Engineer: How can a nanobody cover the hydrophobic side chains of a largely helical surface while satisfying the charged and polar groups around them? The target is a DUF3572 family protein from Martelella.

Target sequence: MQHFQKETEKTAPDEDLAIAILVWLSNEPDMLNRFCALSGVEAGQLRALTEDPGFERAMIGFIAGHEPTLMAFCNDNGIAPETISRAWQKLEYGEGSGR

Starting nanobody: QVQLVESGGGLVQAGGSLRLSCTASGYISILFIMAWYRQAPGKERELVAAINIFGRTNYADSVKGRFTISRDNTKNTVSLQMDSLKPEDTAVYYCNAKRNSGSSDDFADFWGQGTQVTVSS

Co-folded model of the target and the binder:
């Protein structure tokens, strides 16, 4: 098993984080309602969002933009809030890295 | 504290075109929905068009086929291209944006000051 890391926090690619957020929302009716009200997306169309080019940005931005939601997601999923902050910063500046 | 600044309003003849623009400035977080509303004298403010972060649009029936909303992800700008303008389109047009509120249960809802559009017959 992966004992290699001394870092205690989970690290995940942005796509994996976005999917984890979507799955979490599907099991959290109040948070799902909040997302749908904010984004204008219908609950029945949630799975289709994974194919949208803005999917990662929307999911991570939704969590990062509201501290109670961020903490609830992180606590429920064992993810350090700093992981979300790094993912958001990367998406805000783009994935090209070449800037 | 997001500030919305509209531009592009004015006086135009019926059948003409105008392009409204609205740019968000200040602390920039994700703006999940950006929209244009309008209010004519003696009328309630009404939604004209909205565009979500995925680029999906919603239009009032009265403007479908004549107005096109778009957003520029790199500039945090929403635009409303208004074609085939009619005197009934005369109103103050307001830019609106929504985001998560940081720490409260409510959404943060931001409004521009409005820009006058006047369509002469």
């Amino acid at each position: 098993m992966q004992h290699f890391q001394k870092e205690t926090e989970k690290t995940a690619p942005d796509e994996d984080l976005a999917i984890a957020i979507l799955v979490w929302l599907s099991n959290e009716p109040d948070m799902l309602n909040r997302f749908c009200a904010l984004s204008g997306v219908e609950a029945g169309q949630l799975r289709a969002l994974t194919e949208d080019p803005g999917f990662e940005r929307a999911m991570i931005g939704f969590i990062a933009g509201h501290e109670p939601t961020l903490m609830a997601f992180c606590n429920d999923n064992g993810i350090a809030p700093e992981t979300i902050s790094r993912a958001w910063q990367k998406l805000e500046y783009g994935e090209g890295s070449g800037r | 504290q997001v500030q919305l600044v509209e531009s592009g309003g004015g006086l135009v003849q019926a059948g003409g075109s105008l392009r409204l623009s609205c740019t968000a400035s200040g602390y920039i977080s994700i703006l999940f929905i950006m929209a244009w509303y309008r209010q004519a004298p003696g009328k309630e403010r009404e939604l004209v068009a909205a565009i979500n972060i995925f680029g999906r649009t919603n239009y009032a029936d009265s403007v479908k086929g004549r107005f096109t909303i778009s957003r520029d992800n790199t500039k945090n700008t929403v635009s409303l291209q208004m074609d085939s303008l009619k005197p009934e389109d005369t109103a103050v047009y307001y830019c609106n944006a929504k985001r998560n509120s940081g720490s409260s249960d409510d959404f943060a809802d931001f409004w521009g000051q409005g820009t006058q559009v006047t369509v002469s017959s």

Analyst: Initially, binder Phe32, Phe54 and Phe107 cover a surface that includes target Leu38, Val41 and Ala58, while CDR3 hydrogen-bonds to target Arg34 and the region around His66. Numbering is sequential along each chain, with no antibody scheme. All structures and outcomes here are computed and await experimental confirmation. Each design is compared with the best so far, the reference.

Engineer: Tell me whether Ile30Ala, Asn100Gln and Gly102His together affect binding.

Analyst: They seem to: predicted binding improves greatly, and this becomes the reference. Binder Ala30 keeps target Trp88 but gives up Arg57 and Gly61. The longer Gln100 retains hydrogen bonds to target Arg34 and the Phe62 backbone, and also reaches the Gly61 backbone. His102 trades a backbone bond with target Gly65 for further hydrogen bonding to Glu67. Better polar pairing may explain the gain, but no substitution can be credited alone.

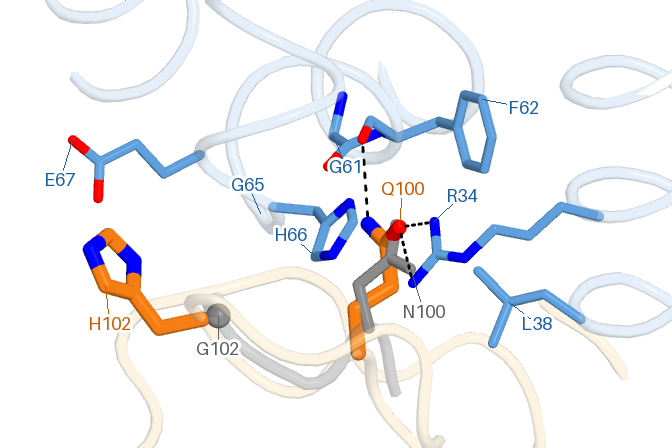
Asn100Gln and Gly102His near target Arg34, Phe62 and Glu67, with old side chains gray, new ones orange and target residues blue. Each close-up shows one of several predicted models, with close polar atoms joined by dashes; the discussion ignores those that don't recur across predictions.

Engineer: Where does Phe107Thr stand relative to the reference?

Analyst: Behind it in predicted binding. The CDR3 ring lies against target Arg34, Ala37 and Leu38, whereas threonine only grazes Leu38. Binder His102 also loses a hydrogen bond to target Glu67. Threonine is probably too small to cover this patch.

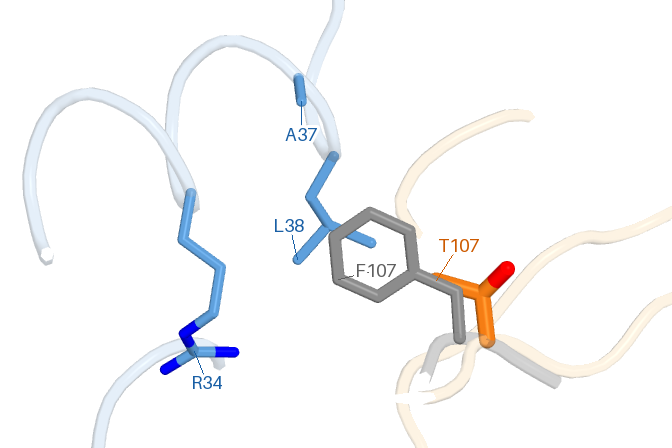
Phe107Thr beside target Arg34, Ala37 and Leu38.

Engineer: If I drop Phe54Tyr, would I miss a better binder?

Analyst: No, predicted binding declines sharply. Phe54 in CDR2 nestles among target Phe35, Val41, Leu49 and Ala58, and the tyrosine design cannot be placed reliably. The added hydroxyl may lack room or a partner in this mostly nonpolar hollow.

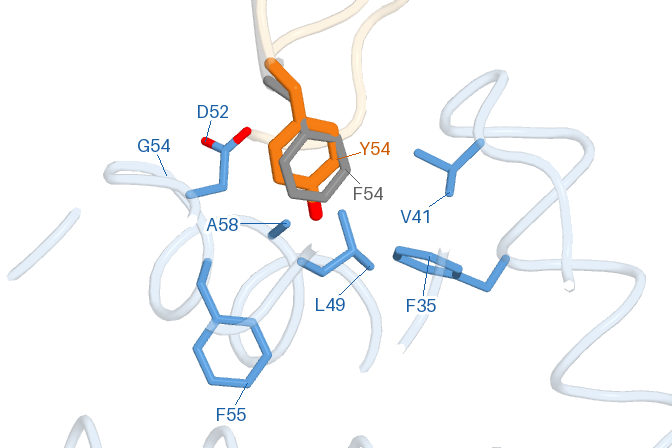
Phe54Tyr among target Phe35, Val41, Leu49 and Ala58.

Engineer: What would you expect from Gln100Tyr?

Analyst: Expect much weaker binding. Binder Gln100 fits against target Leu38 and Phe62 while hydrogen-bonding to Arg34 and the target backbone. With tyrosine, the binding arrangement is uncertain. A rigid ring probably cannot reproduce the donor and acceptor geometry of a slim amide.

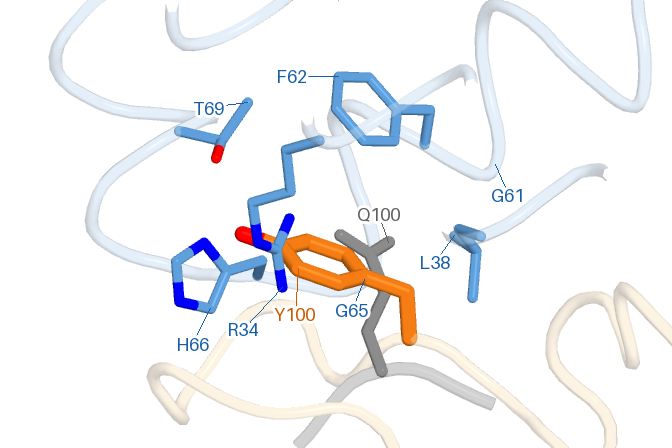
Gln100Tyr laid onto the earlier design's pose, near target Arg34, Leu38 and Phe62.

Engineer: Does Arg56Asn affect binding?

Analyst: It seems to: modelled binding weakens greatly. In this reference, binder Arg56 hydrogen-bonds to target Gln45, while asparagine finds no lasting contact. The bond from binder Asp105 to target His66 also disappears. Asparagine is polar, but likely too short to span the gap.

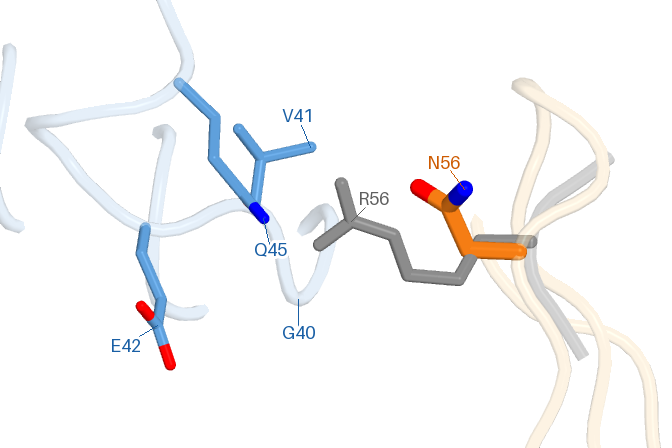
Arg56Asn near target Val41, Glu42 and Gln45.

Engineer: How does Ser101Pro compare with the reference?

Analyst: It is predicted to fall far behind. Either residue only brushes target Gly65 and His66, and binder Asn73 even gains a backbone hydrogen bond to target Arg57, so the contacts do not explain the loss. Proline might restrict the CDR3 backbone between Gln100 and His102.

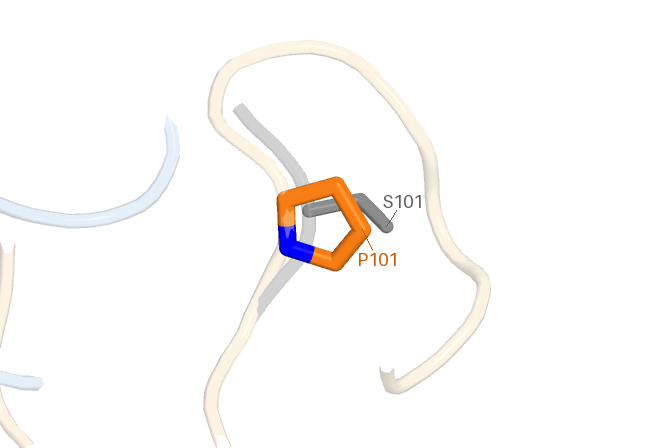
Ser101Pro, with no target residue close enough to be drawn.

Engineer: Would dropping Tyr27Val mean missing a better binder?

Analyst: Yes, it is predicted to bind better, and Val27 joins the reference. Neither residue at this CDR1 position holds a stable contact with the target, and binder Asp105 loses its bond to target His66. The contacts leave the gain unexplained, though an effect on loop shape is possible.

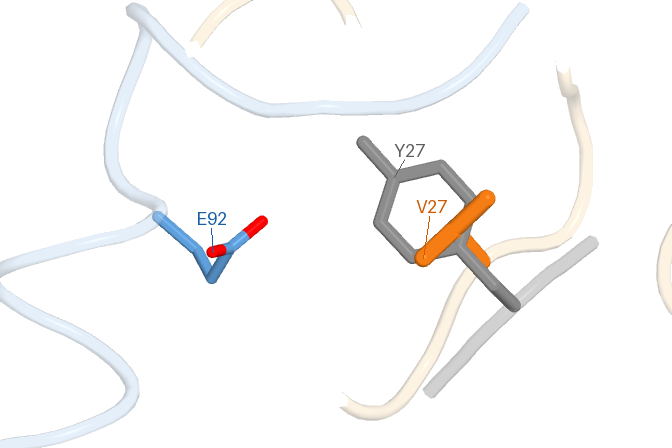
Tyr27Val near target Glu92.

Engineer: What should I expect from Gly26Gln, Arg56Lys and Arg99Asn together?

Analyst: Expect much weaker binding. Binder position 26 stays out of contact, and position 99 still only skims target Leu38. Lys56 keeps the positive charge but loses the hydrogen bond to target Gln45, while binder Gln100 loses packing against target Arg34 and His66. Arginine's broad hydrogen-bonding tip may matter at 56, but this design does not isolate it.

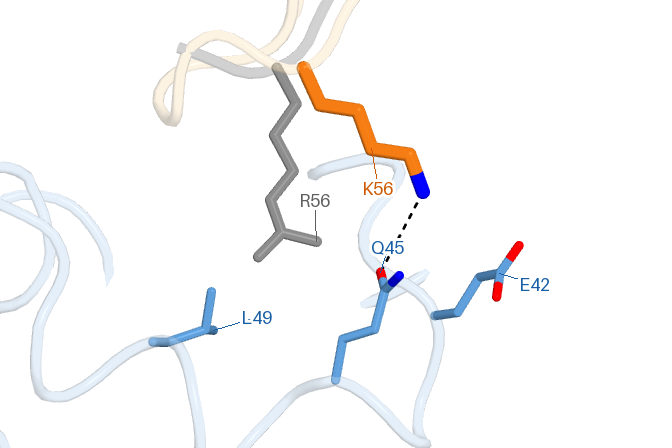
Arg56Lys near target Glu42, Gln45 and Leu49.

Engineer: Tell me whether combining Phe32Gly, Ser101Asp and Asp106Ala changes binding.

Analyst: It appears to: predicted binding weakens. Binder Phe32 covers target Leu38, Ser39, Ala58, Gly61 and Phe62, while glycine merely grazes Leu38 and Ser39. Binder positions 101 and 106 have little contact before or after. New contacts form, including a backbone bond from binder Ile33 to target Leu38, and others vanish. Losing the ring is a plausible cause, though the substitutions cannot be separated.

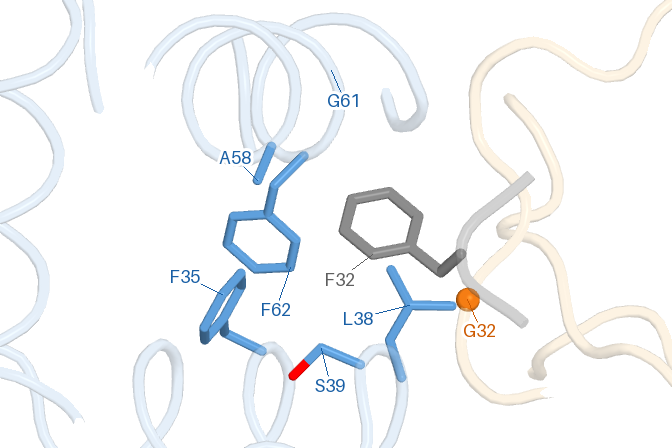
Phe32Gly beside target Leu38, Ser39, Ala58 and Phe62.

Engineer: Where does Gln100Phe stand?

Analyst: Far behind the reference in the predictions, with no dependable placement on the target. A phenyl ring cannot make glutamine's hydrogen bonds to target Arg34 and the Gly61 and Phe62 backbone. Together with tyrosine, this suggests that the site suits an amide better than an aromatic ring.

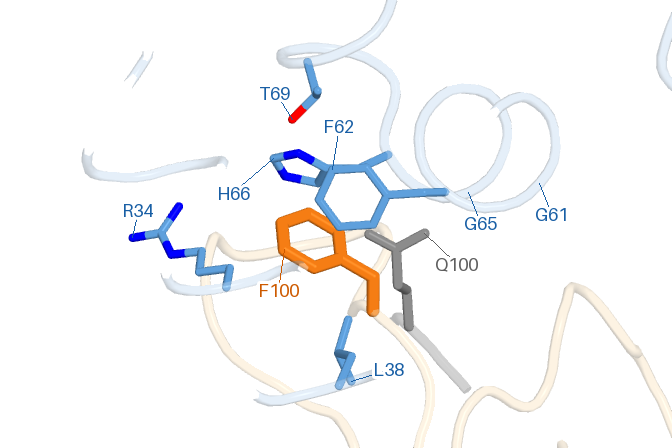
Gln100Phe near target Arg34, Gly61, Phe62 and His66.

Engineer: Suppose I leave out Ile53Glu. Do I lose a better binder?

Analyst: No, computed binding drops steeply. Binder Ile53 rests against target Arg57 and Ala58, whereas glutamate keeps only Ala58 and forms no salt bridge with Arg57. Binder Ala30 and Phe32 also lose contacts. The target arginine seems to serve as a packing surface here, so an opposite charge need not help.

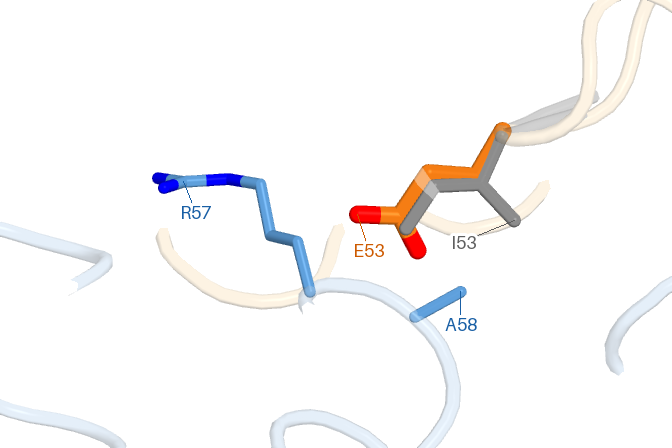
Ile53Glu beside target Arg57 and Ala58.

Engineer: What would you expect with Asn52Arg?

Analyst: Expect far weaker binding. Binder Asn52 hydrogen-bonds to the backbone of target Ser39. Arginine bonds to the Ala37 and Leu38 backbone instead, and neighboring contacts shift: binder Ala30 loses target Trp88, and binder Ile53 loses target Arg57. Accommodating the long side chain may disturb the wider fit.

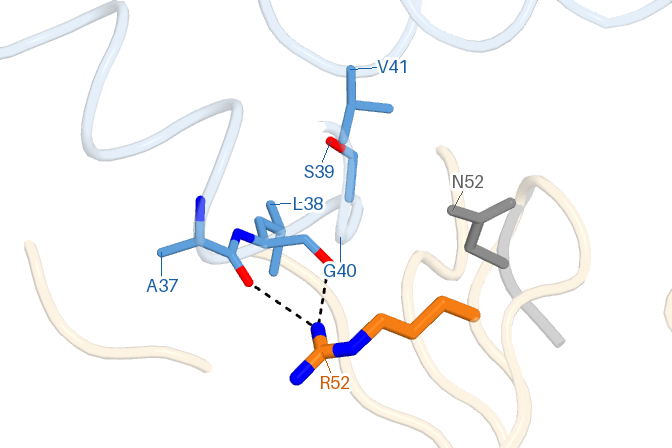
Asn52Arg near target Ala37, Leu38 and Ser39.

Engineer: Do Ile28Asn, Ala30Thr and Phe32Trp together affect binding?

Analyst: They seem to: modelled binding is much weaker. Binder position 28 loses its backbone hydrogen bond to target Trp88, which Thr30 hardly meets. Trp32 reaches target Phe35 but gives up Gly61, and binder Ile53 and Asn73 part from target Arg57. CDR1 may sit less well, though the responsible substitution is unclear.

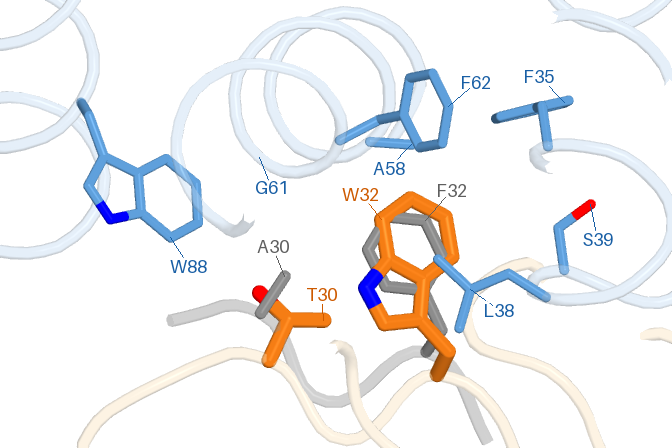
Phe32Trp and Ala30Thr near target Phe35, Leu38, Phe62 and Trp88.

Engineer: Where does Arg99Gly stand against the reference?

Analyst: Ahead in predicted binding, so Gly99 is carried forward. Both residues make only glancing contact with target Leu38. Binder Asp105 regains hydrogen bonds to target Arg34 and His66, while binder Gln100 loses its packing against Arg34 and its bond to the Gly61 backbone. The benefit looks indirect, perhaps because glycine lets CDR3 settle differently.

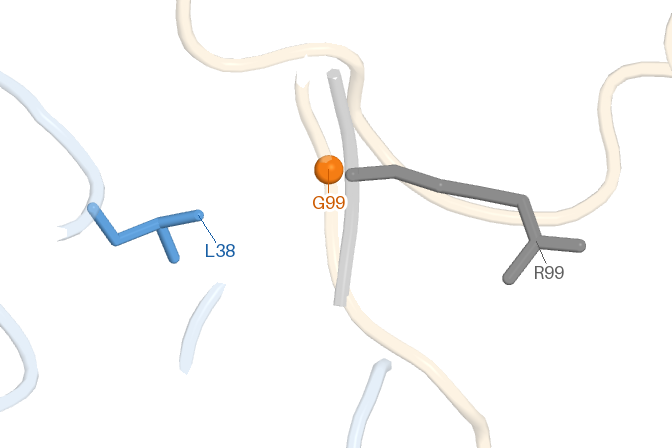
Arg99Gly near target Leu38.

Engineer: Would skipping Phe107Trp cost me a better binder?

Analyst: No, predicted binding declines greatly. Tryptophan still meets target Ala37 and Leu38 but loses phenylalanine's contact with Arg34. Since the smaller threonine also falls behind, this patch probably selects for shape more than bulk.

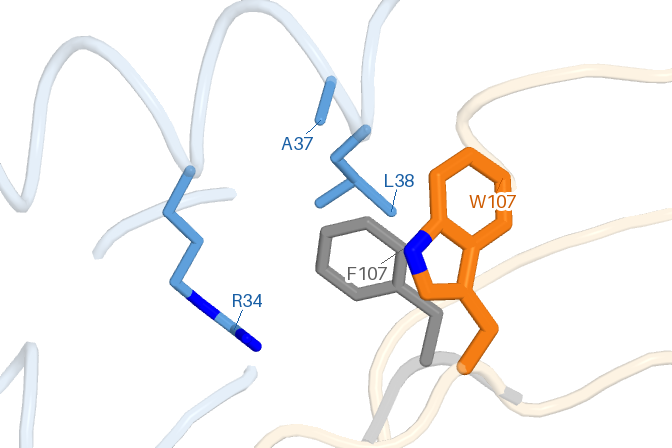
Phe107Trp beside target Arg34, Ala37 and Leu38.

Engineer: What do you expect from Arg56Ser?

Analyst: Expect weaker binding. In the current reference, binder Arg56 forms a salt bridge with target Asp52, and serine makes no persistent contact. As with asparagine, the likely problem is reach.

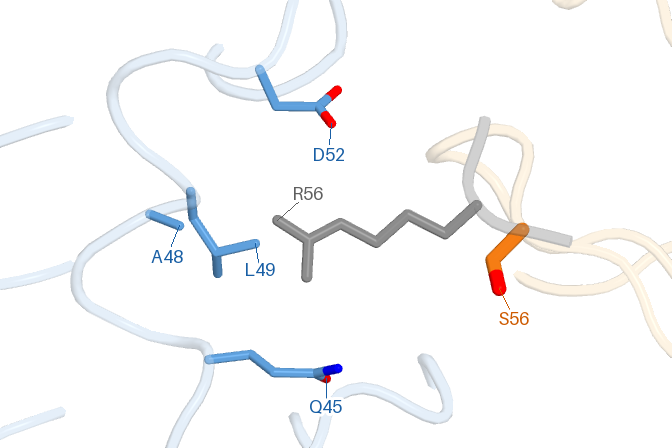
Arg56Ser near target Gln45, Leu49 and Asp52.

Engineer: Tell me whether Val27Ala, Phe54Ser and Asp105Gln together alter binding.

Analyst: They seem to: predicted binding weakens sharply, and no trustworthy arrangement emerges. In the reference, binder Val27 only brushes target Glu92, Phe54 fills the hydrophobic hollow, and Asp105 bonds to target Arg34 and His66. Serine would probably leave that hollow underfilled, but the other substitutions may contribute.

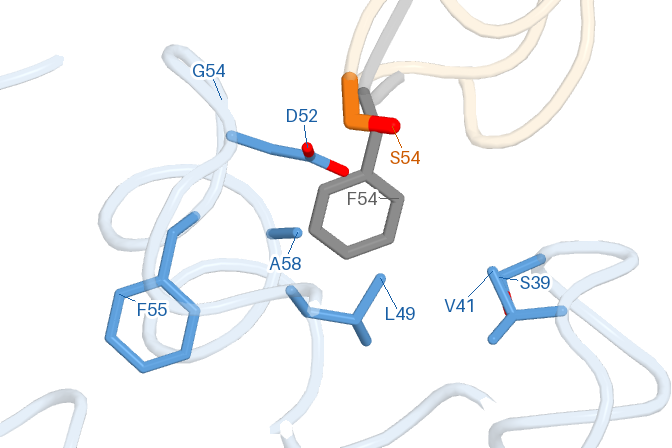
Phe54Ser laid onto the earlier design's pose, near target Val41, Leu49, Phe55 and Ala58.

Engineer: Which design is best overall?

Analyst: The one carrying Tyr27Val, Ile30Ala, Arg99Gly, Asn100Gln and Gly102His. It is predicted to bind far better than the start, with a confidently modelled interface.

Its sequence: QVQLVESGGGLVQAGGSLRLSCTASGVISALFIMAWYRQAPGKERELVAAINIFGRTNYADSVKGRFTISRDNTKNTVSLQMDSLKPEDTAVYYCNAKGQSHSSDDFADFWGQGTQVTVSS

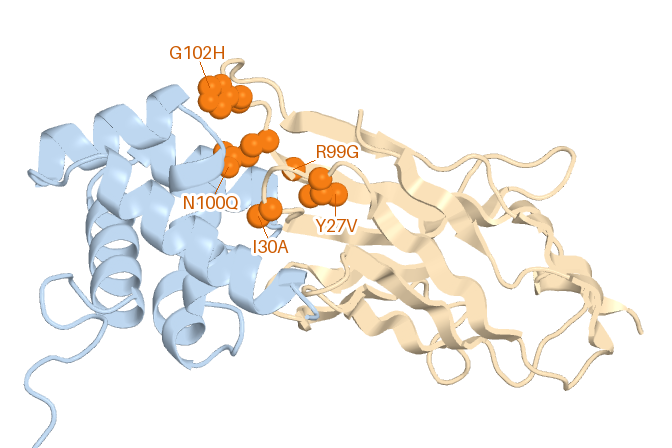
The whole final complex, with the target pale blue, the binder pale orange and side chains that differ from the start as orange spheres.

Engineer: What does this target want from a binder?

Analyst: The predictions favor closely fitted phenylalanines: binder Phe54 in the hollow around target Val41 and Leu49, Phe107 against target Arg34, Ala37 and Leu38, and, less certainly, Phe32 over target Leu38 and Phe62. Nonpolar Ile53 adds cover at target Arg57 and Ala58.

Around these, they favor polar groups of suitable length: binder Gln100 for target Arg34 and the Phe62 backbone, Asn52 for the target Ser39 backbone, and Arg56 for target Asp52 or Gln45. Binder Ala30 meets target Trp88, and His102, Ser104 and Asp105 hold CDR3 along target His66 and Glu67, though their separate contributions are unknown. Valine at binder position 27 and glycine at 99 are favored despite scant contact.

The predictions disfavor tyrosine at binder position 54, threonine or tryptophan at 107, aromatic rings at 100, short side chains at 56, glutamate at 53, arginine at 52 and proline at 101.